An acidic surface interrupted by nonpolar side chains poses two problems for a binder: it must supply partners for the carboxylates while covering the hydrocarbon between them. Such a site, mostly helical, on a DUF3969 family protein from Lachnospiraceae was the target of this 69-residue minibinder.

Target sequence: MKIENICFKTNEVDTKILLINIIGVLVAIKEKKMSIEEAEKFIFSPYFIQKVKESCDEEQLIDILERGCEIEDIESLLPDRLEYNVQILIDKTLNLLGLLEKKEEDFWI

Starting binder sequence: QSVEELLRMIEELIAEFPDPREKRRNERALRFVEREMKNIDSEEDIKELLMKLLKYVQDMLEKERAAQQ

A model of the two together, with the target as the first chain:
Amino acid sequence: MKIENICFKTNEVDTKILLINIIGVLVAIKEKKMSIEEAEKFIFSPYFIQKVKESCDEEQLIDILERGCEIEDIESLLPDRLEYNVQILIDKTLNLLGLLEKKEEDFWI
Amino acid sequence: QSVEELLRMIEELIAEFPDPREKRRNERALRFVEREMKNIDSEEDIKELLMKLLKYVQDMLEKERAAQQ
Repeated sequence: MKIENICFKTNEVDTKILLINIIGVLVAIKEKKMSIEEAEKFIFSPYFIQKVKESCDEEQLIDILERGCEIEDIESLLPDRLEYNVQILIDKTLNLLGLLEKKEEDFWI
Repeated sequence: QSVEELLRMIEELIAEFPDPREKRRNERALRFVEREMKNIDSEEDIKELLMKLLKYVQDMLEKERAAQQ
């Protein structure tokens, strides 16, 4: 199931699911298990960001996604800073995840 | 070739992109570089970064023009 289908079927972005997926993708990029191109086809795309904006007004989430789209620019223009910048974005995403309210119910029920 | 002249040259090249997706991609790269410049104290290092961006945009524009012919 694509992440887009999960997020958009509820007409609301489940921010926790999205942040967990963003963290997973960023770690995969850092550990060279996912290419930047593959990440752009999944979650770091202007199309996906526009869909998130339609369902969610969390500015920090949108900033994280837009910064994720810039990873290609870092690789092209400042490759020595790629790992550092990816780590900063991981840390920002984890911080936002930690600020979200705990859900009272089992997620899949 | 001042910082301002380099930025103007990059903006003019970005404006020449006929494909809106490629134009936005290069505008994103420019915004990224503008943000990174704030963390650079040396004017020489800023100019080096801007020259890298200029080359990057030139290459992308040439690639797009070649694909349309």

All structures were predicted, and computation alone decided whether a change strengthened, weakened or maintained binding. Each candidate was built from, and compared with, the best design so far, termed the parent. Substitutions always refer to the binder, whose second and third helices faced the target.

## Candidate 1

V33→W in helix 2 was combined with L53→F and Y56→R in helix 3. V33 and L53 had only grazed target L77, while Y56 lay against target S76 and L77. Scoring placed the candidate far below the parent in predicted binding. No reliable complex emerged. The larger aromatics may have crowded L77, but the substitutions could not be separated.

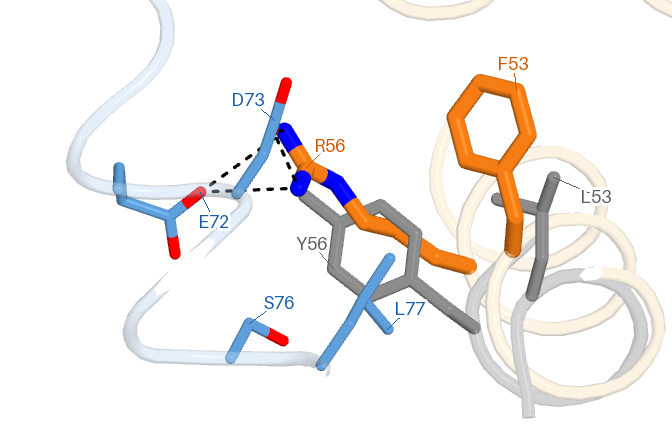
Y56→R and L53→F near target E72, D73, S76 and L77, with old side chains gray, new ones orange and target residues blue. These views use one predicted model apiece and draw its polar contacts as dashes; only those that persist from model to model count as bonds in the text.

## Candidate 2

R28→K altered a helix 2 arginine that lay across target C69 and E70, hydrogen-bonded to the C69 backbone and formed salt bridges with E72 and D73. Under this substitution, predicted binding was much worse, and the binder could not be placed with confidence. Charge alone evidently did not suffice; the broad, flat guanidinium group probably mattered.

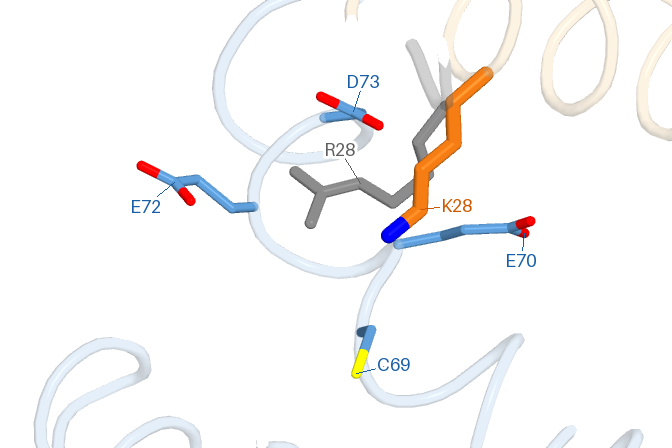
R28→K near target C69, E70, E72 and D73.

## Candidate 3

This candidate carried R35→Y, E36→Q and L53→I. In helix 2, R35 had paired with target E70 close to the like-charged R67, and E36 had touched target L78 and paired with R81. L53 was marginal. The variant was expected to bind far less tightly than the parent. Its placement was uncertain, leaving the loss of the salt bridges as only a possible cause.

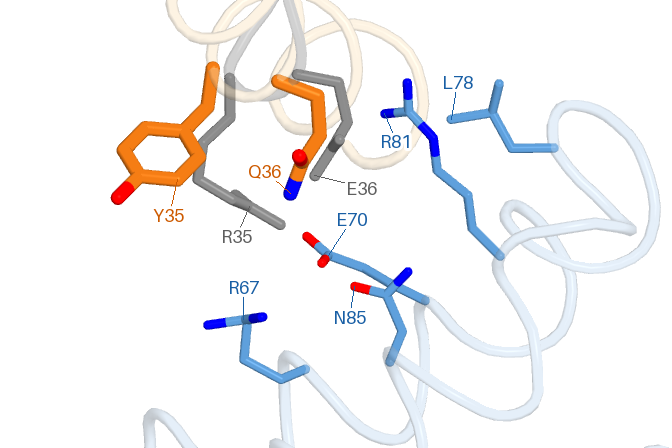
E36→Q and R35→Y, overlaid on the parent's pose, near target R67, E70, L78 and R81.

## Candidate 4

R25→K, F32→I and R35→W all fell in helix 2. R25 had paired with target E72, F32 had covered E70, D73, I74 and L78, and R35 had paired with E70. The computed effect on binding was roughly null, and the parent was kept. The binder sat differently, with K25 against target L77, I32 against D73, I74 and L78, and W35 against R67, I88, L89 and K92. New nonpolar contact may have offset the lost ion pairs.

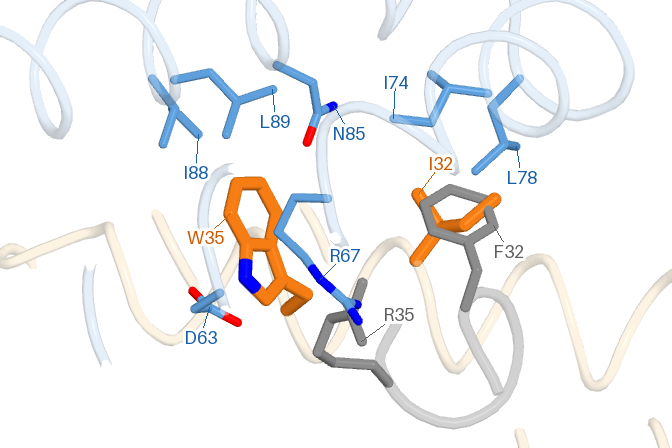
F32→I and R35→W near target R67, I74, L78, I88 and L89.

## Candidate 5

K52→Y, L53→F and Y56→L changed helix 3, where K52 had hydrogen-bonded to the backbone of target L77, L53 had brushed that residue, and Y56 had rested on S76 and L77. Predicted binding fell far below the parent's. With no dependable model of the complex, the cause remained unassigned.

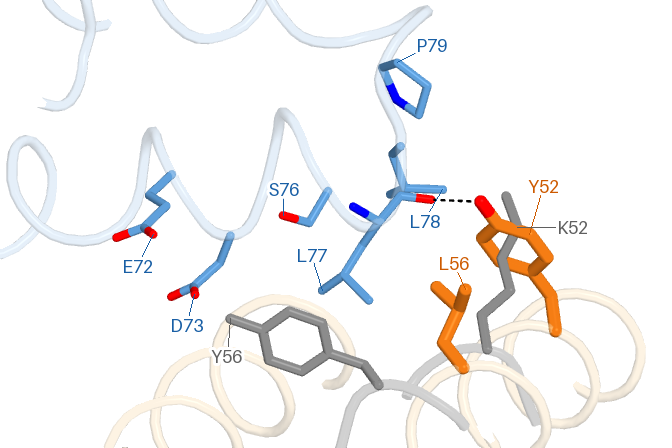
Y56→L and K52→Y near target D73, S76, L77 and L78.

## Candidate 6

R28→V, K52→I and Y56→F removed polar groups from side chains that had met, respectively, the target's acidic stretch around C69, its L77 backbone, and S76 and L77. Under these substitutions, modelled binding was much worse, and no orientation was convincing. Valine's small size at 28, already a sensitive position, plausibly contributed.

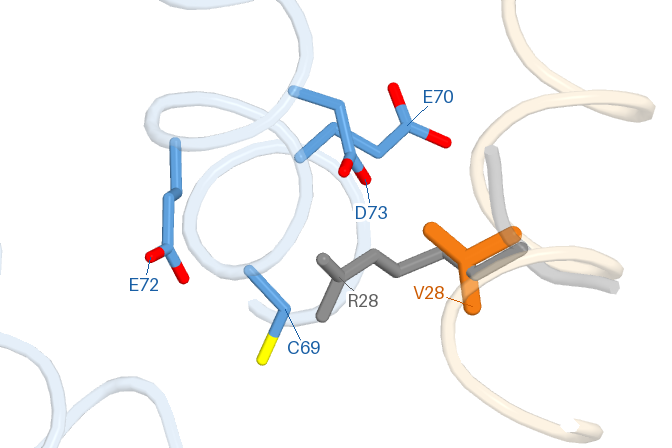
R28→V near target C69, E70, E72 and D73.

## Candidate 7

Y56→K alone replaced the ring lying against target S76 and L77. The variant was predicted to bind more tightly and became the parent. K56 formed salt bridges with target E72 and D73 and a hydrogen bond to S76, while binder R28 gave up its pairing with E72. A flexible cation probably suited this acidic pair better than a neutral ring.

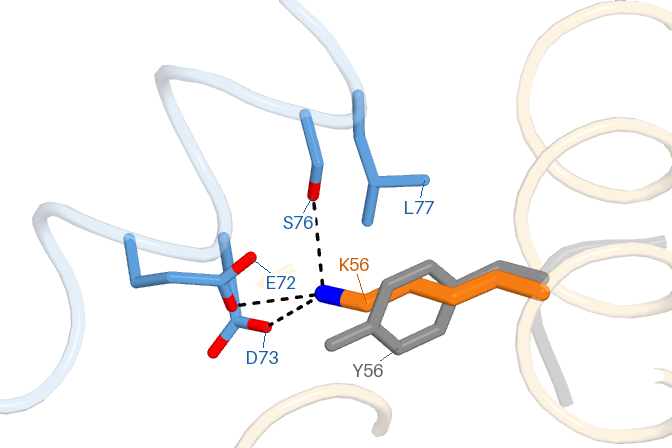
Y56→K near target E72, D73, S76 and L77.

## Candidate 8

F32→V and E36→Y were joined by the loop substitution D41→T. F32 had spanned target E70, D73, I74 and L78, E36 had met L78 and R81, and D41 had no persistent contact. The computed effect on binding was favorable, and all three were carried forward.

V32 retained only target E70 and D73. Y36 lay against L78 and R81 and hydrogen-bonded to N85, T41 stayed clear, and binder L49 gained target L77. Moving aromatic bulk one turn along the helix may have improved the fit, although no substitution was isolated.

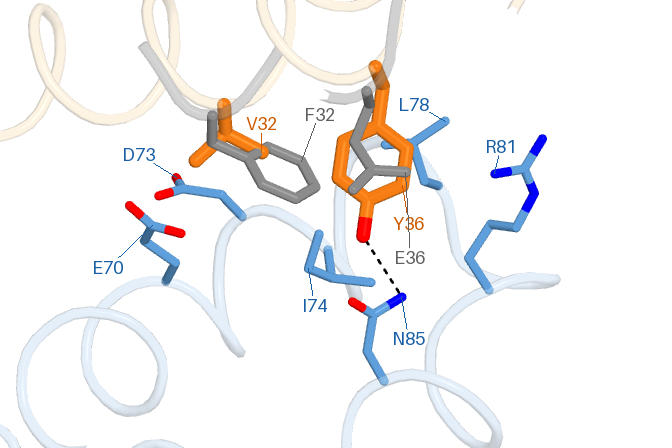
F32→V and E36→Y near target E70, D73, L78, R81 and N85.

## Candidate 9

R25→M was combined with L49→I and L53→N in helix 3. In the parent, R25 paired with target E40 and E72, L49 touched L77 and L78, and L53 touched L77. Scoring put predicted binding far below the parent's. M25 made no lasting contact, I49 kept only L78, and N53 remained against L77. Despite added contacts elsewhere, binder R28 lost target C69 and K56 lost E72. Removing the cation at 25 was a plausible contributor.

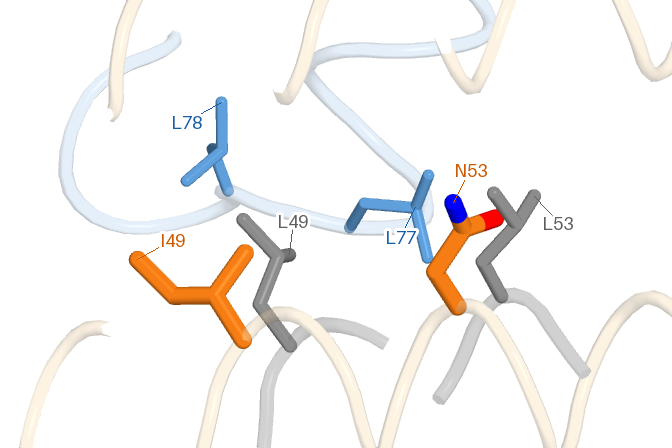
L49→I and L53→N near target L77 and L78.

## Candidate 10

N26→A, R28→Y and Y36→F modified helix 2. N26 had no regular partner, R28 engaged target C69, E70 and D73, and Y36 engaged L78, R81 and N85. Under these substitutions, predicted binding was better, and this candidate became the parent.

Y28 lay across target E66, C69 and E70, F36 covered I74, L78 and R81, and A26 remained free. Binder R21 now reached target Y47, and R24 reached P46 and E66. Binder R25 lost E72, and L49 and L53 left L77. The ring at 28 may have supplied a flat surface like arginine's while helping helix 2 settle toward P46, but the gain belonged to the set.

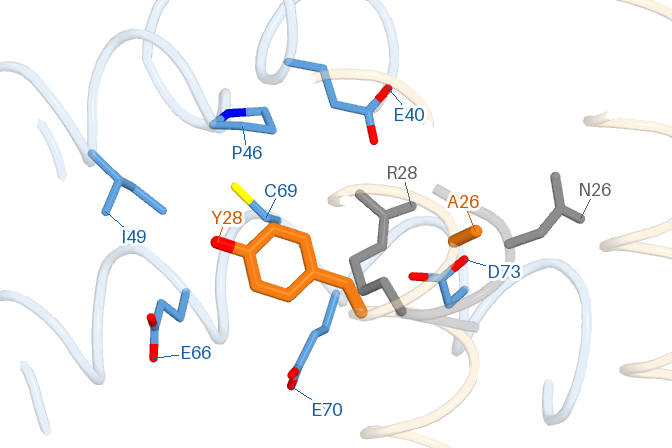
R28→Y and N26→A near target E40, P46, E66, C69 and E70.

## Candidate 11

R21→N, R35→Y and K52→N replaced cations that had contacted target Y47, E70 and L77, respectively. The variant was expected to bind about as well as the parent, which was retained. N21 touched target P46 and Y47 and hydrogen-bonded to the Y47 backbone, Y35 disengaged, and N52 scarcely reached L77. These charges appeared dispensable, though the new contacts at 21 could have masked losses.

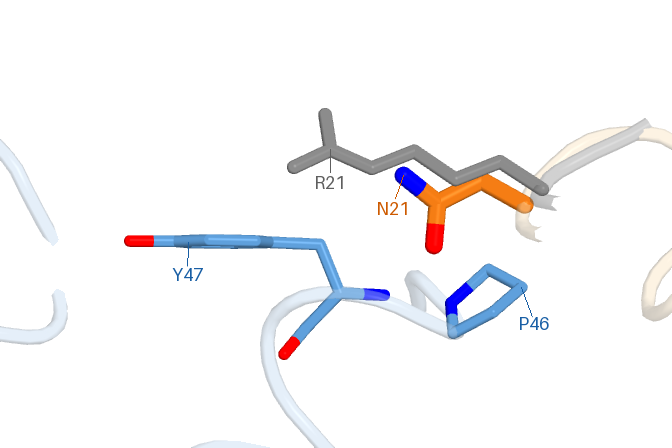
R21→N near target P46 and Y47.

## Candidate 12

This candidate combined R24→Y, R25→L and R35→Y. R24 had met target P46 and E66, and R35 had paired with E70. R25 had touched P46, paired with E40 and hydrogen-bonded to the F44 backbone. The computed effect was strongly unfavorable, and no credible complex formed. Since R35→Y had just been tolerated, suspicion fell on 24 and 25, where leucine could reproduce none of arginine's polar bonds.

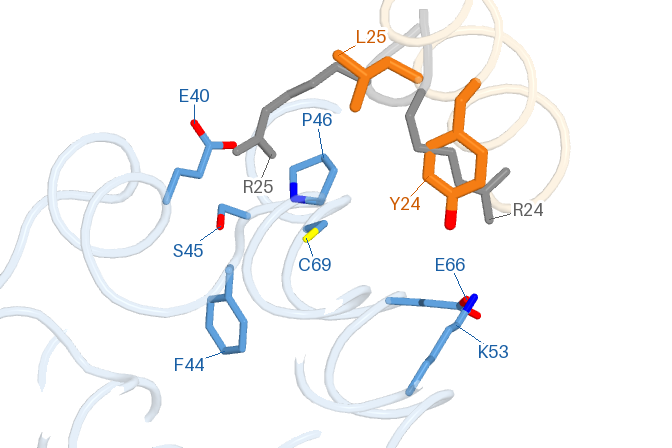
R25→L and R24→Y near target E40, F44, P46 and E66.

## Candidate 13

Y28→N alone replaced the ring covering target E66, C69 and E70. Scoring left predicted binding far below the parent's. N28 only skimmed target D73, and binder R21 and R24 lost their contacts with Y47, P46 and E66, although F36 gained N85 and L49 gained L77. A large, flat residue at 28 apparently helped seat the early part of helix 2.

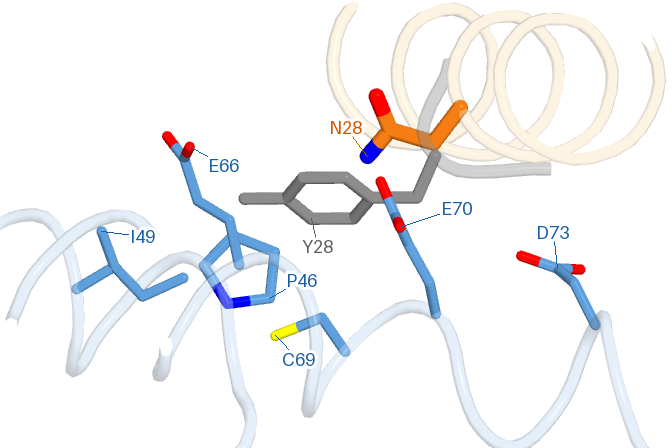
Y28→N near target P46, E66, C69, E70 and D73.

## Candidate 14

Y28→N was repeated with R31→S and K52→R. Beside Y28, R31 had paired with target E66 and E70, while K52 had bonded to the L77 backbone. Under this combination, predicted binding was worse than the parent's. S31 disengaged, R52 preserved lysine's contacts, and N28 again lay almost free, with the same losses at binder R21 and R24. The contacts did not explain why the decline was milder than with Y28→N alone.

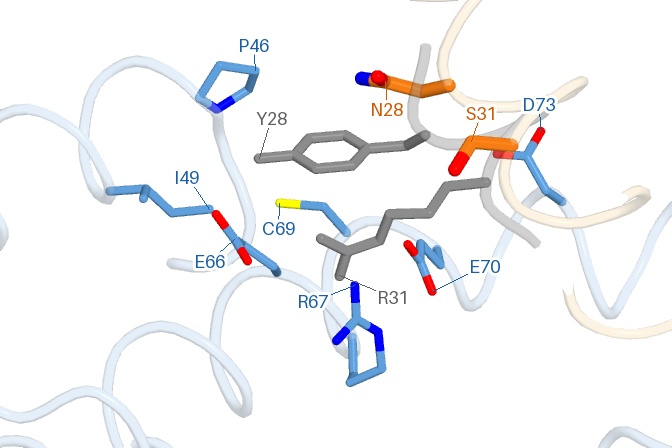
Y28→N and R31→S near target E66, C69, E70 and D73.

## Candidate 15

R24→A, F36→E and K52→R replaced residues contacting, respectively, target P46 and E66; I74, L78 and R81; and L77. The variant was expected to bind about as tightly as the parent and was not adopted. A24 still touched P46, E36 touched L78 and paired with R81, and R52 kept the backbone hydrogen bond. The salt bridge from 24 seemed optional, and an ion pair at 36 may have compensated for the ring.

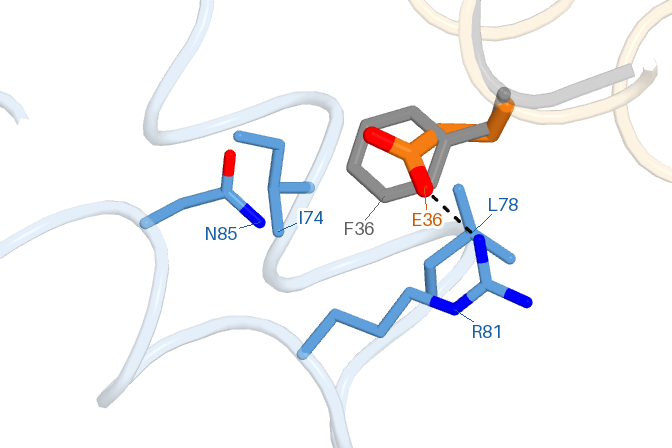
F36→E near target I74, L78, R81 and N85.

## Candidate 16

R24→N, Y28→K and K56→R were tested together. R24 had met target P46 and E66, Y28 had covered E66, C69 and E70, and K56 had engaged E72, D73, S76 and L77. The computed effect was strongly unfavorable. N24 disengaged, K28 reached the C69 backbone, E70 and D73, and R56 kept lysine's partners. Binder R21 lost target Y47 and R25 lost E40, again suggesting that helix 2 sat poorly without the ring.

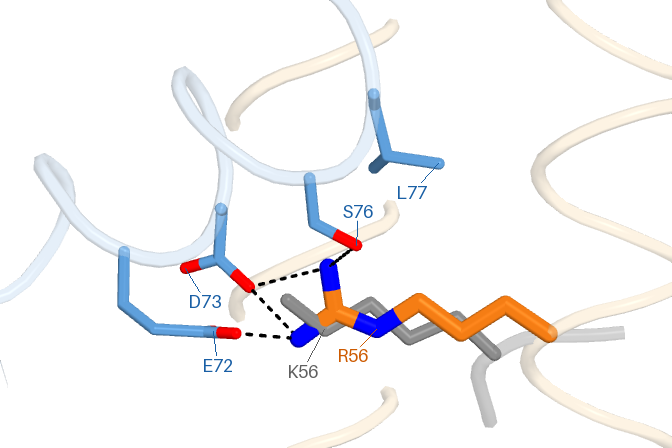
K56→R near target E72, D73, S76 and L77.

## Candidate 17

R24→E, L49→E and K52→H altered residues that had touched target P46 and E66, L78, and L77, respectively. Predicted binding came out roughly level with the parent's, and the parent stayed. The binder adopted another orientation: E24 was unengaged, E49 paired with target R81, touched Y84 and hydrogen-bonded to N85, and H52 lay against R81. The tie therefore said little about tolerance within the parent's arrangement.

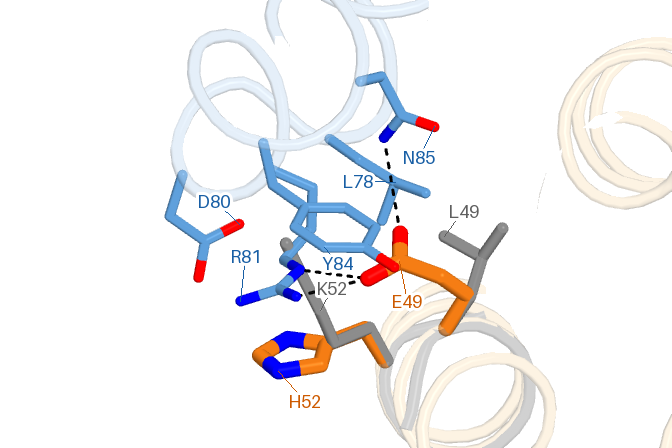
L49→E and K52→H near target L78, R81, Y84 and N85, with the parent overlaid on the new pose.

## Candidate 18

R21→K, Y28→K and K52→E replaced the residues against target Y47, the E66 to E70 surface, and L77. Under these substitutions, modelled binding was much worse. The binder shifted, leaving K21 free, K28 paired with target D73 and E52 paired with R81. As before, lysine seemed a poor replacement for a flat group at 28, though it was not isolated here.

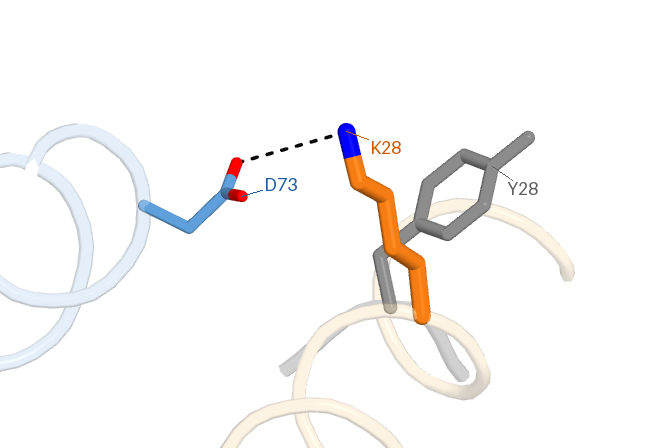
Y28→K near target D73, with the parent overlaid on the new pose.

## Candidate 19

R24→N and R31→L removed cations paired with target E66 and, for R31, E70. K56→R changed the lysine serving E72, D73 and S76. The variant was predicted to bind far less tightly, and its position was unresolved. Leaving E66 without a cationic partner may have contributed, but R24→N and K56→R had also featured in an earlier large decline.

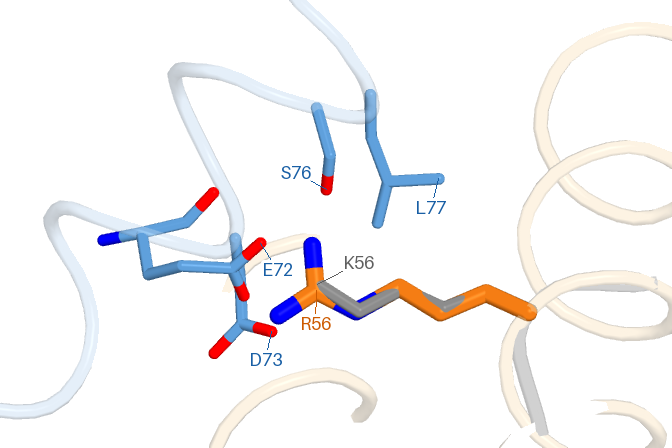
K56→R, overlaid on the parent's pose, near target E72, D73, S76 and L77.

## Final design and site preferences

Candidate 10 was the best design overall, with a confidently modelled interface and predicted binding far better than the start's. Its net substitutions were N26→A, R28→Y, F32→V, E36→F, D41→T and Y56→K.

Final binder sequence: QSVEELLRMIEELIAEFPDPREKRRAEYALRVVERFMKNITSEEDIKELLMKLLKKVQDMLEKERAAQQ

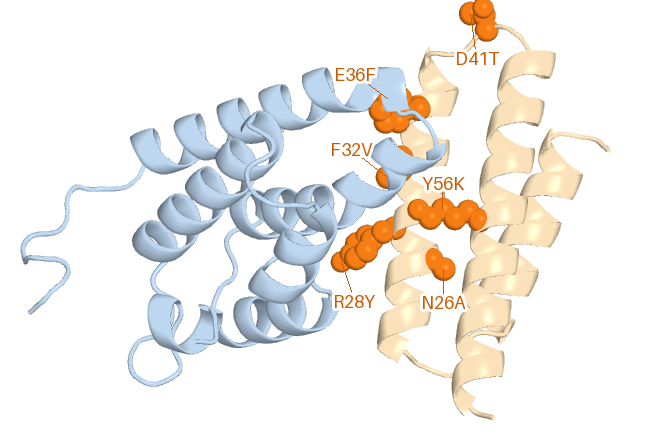
The final complex, with the target pale blue, the binder pale orange and side chains differing from the start as orange spheres.

The predictions favored a large, flat side chain at binder position 28, with tyrosine over target E66, C69 and E70, and lysine at 56 to meet target E72, D73 and S76. Single substitutions supported both preferences. Less directly, they favored arginine at 25 for target E40 and the F44 backbone, and arginine at 31 for E66 and E70. Valine at 32 with an aromatic at 36 suited the surface running toward target I74, L78 and R81, although glutamate at 36 was tolerated in combination. Binder L49 covered target L78, while positions 21, 24, 35 and 52 accepted some neutral replacements.

The predictions argued most clearly against asparagine or lysine at 28. Valine there, nonpolar residues at 25, asparagine at 24, arginine at 56 and replacements of L53 appeared only in combinations with much weaker predicted binding, and so warranted caution without being individually implicated.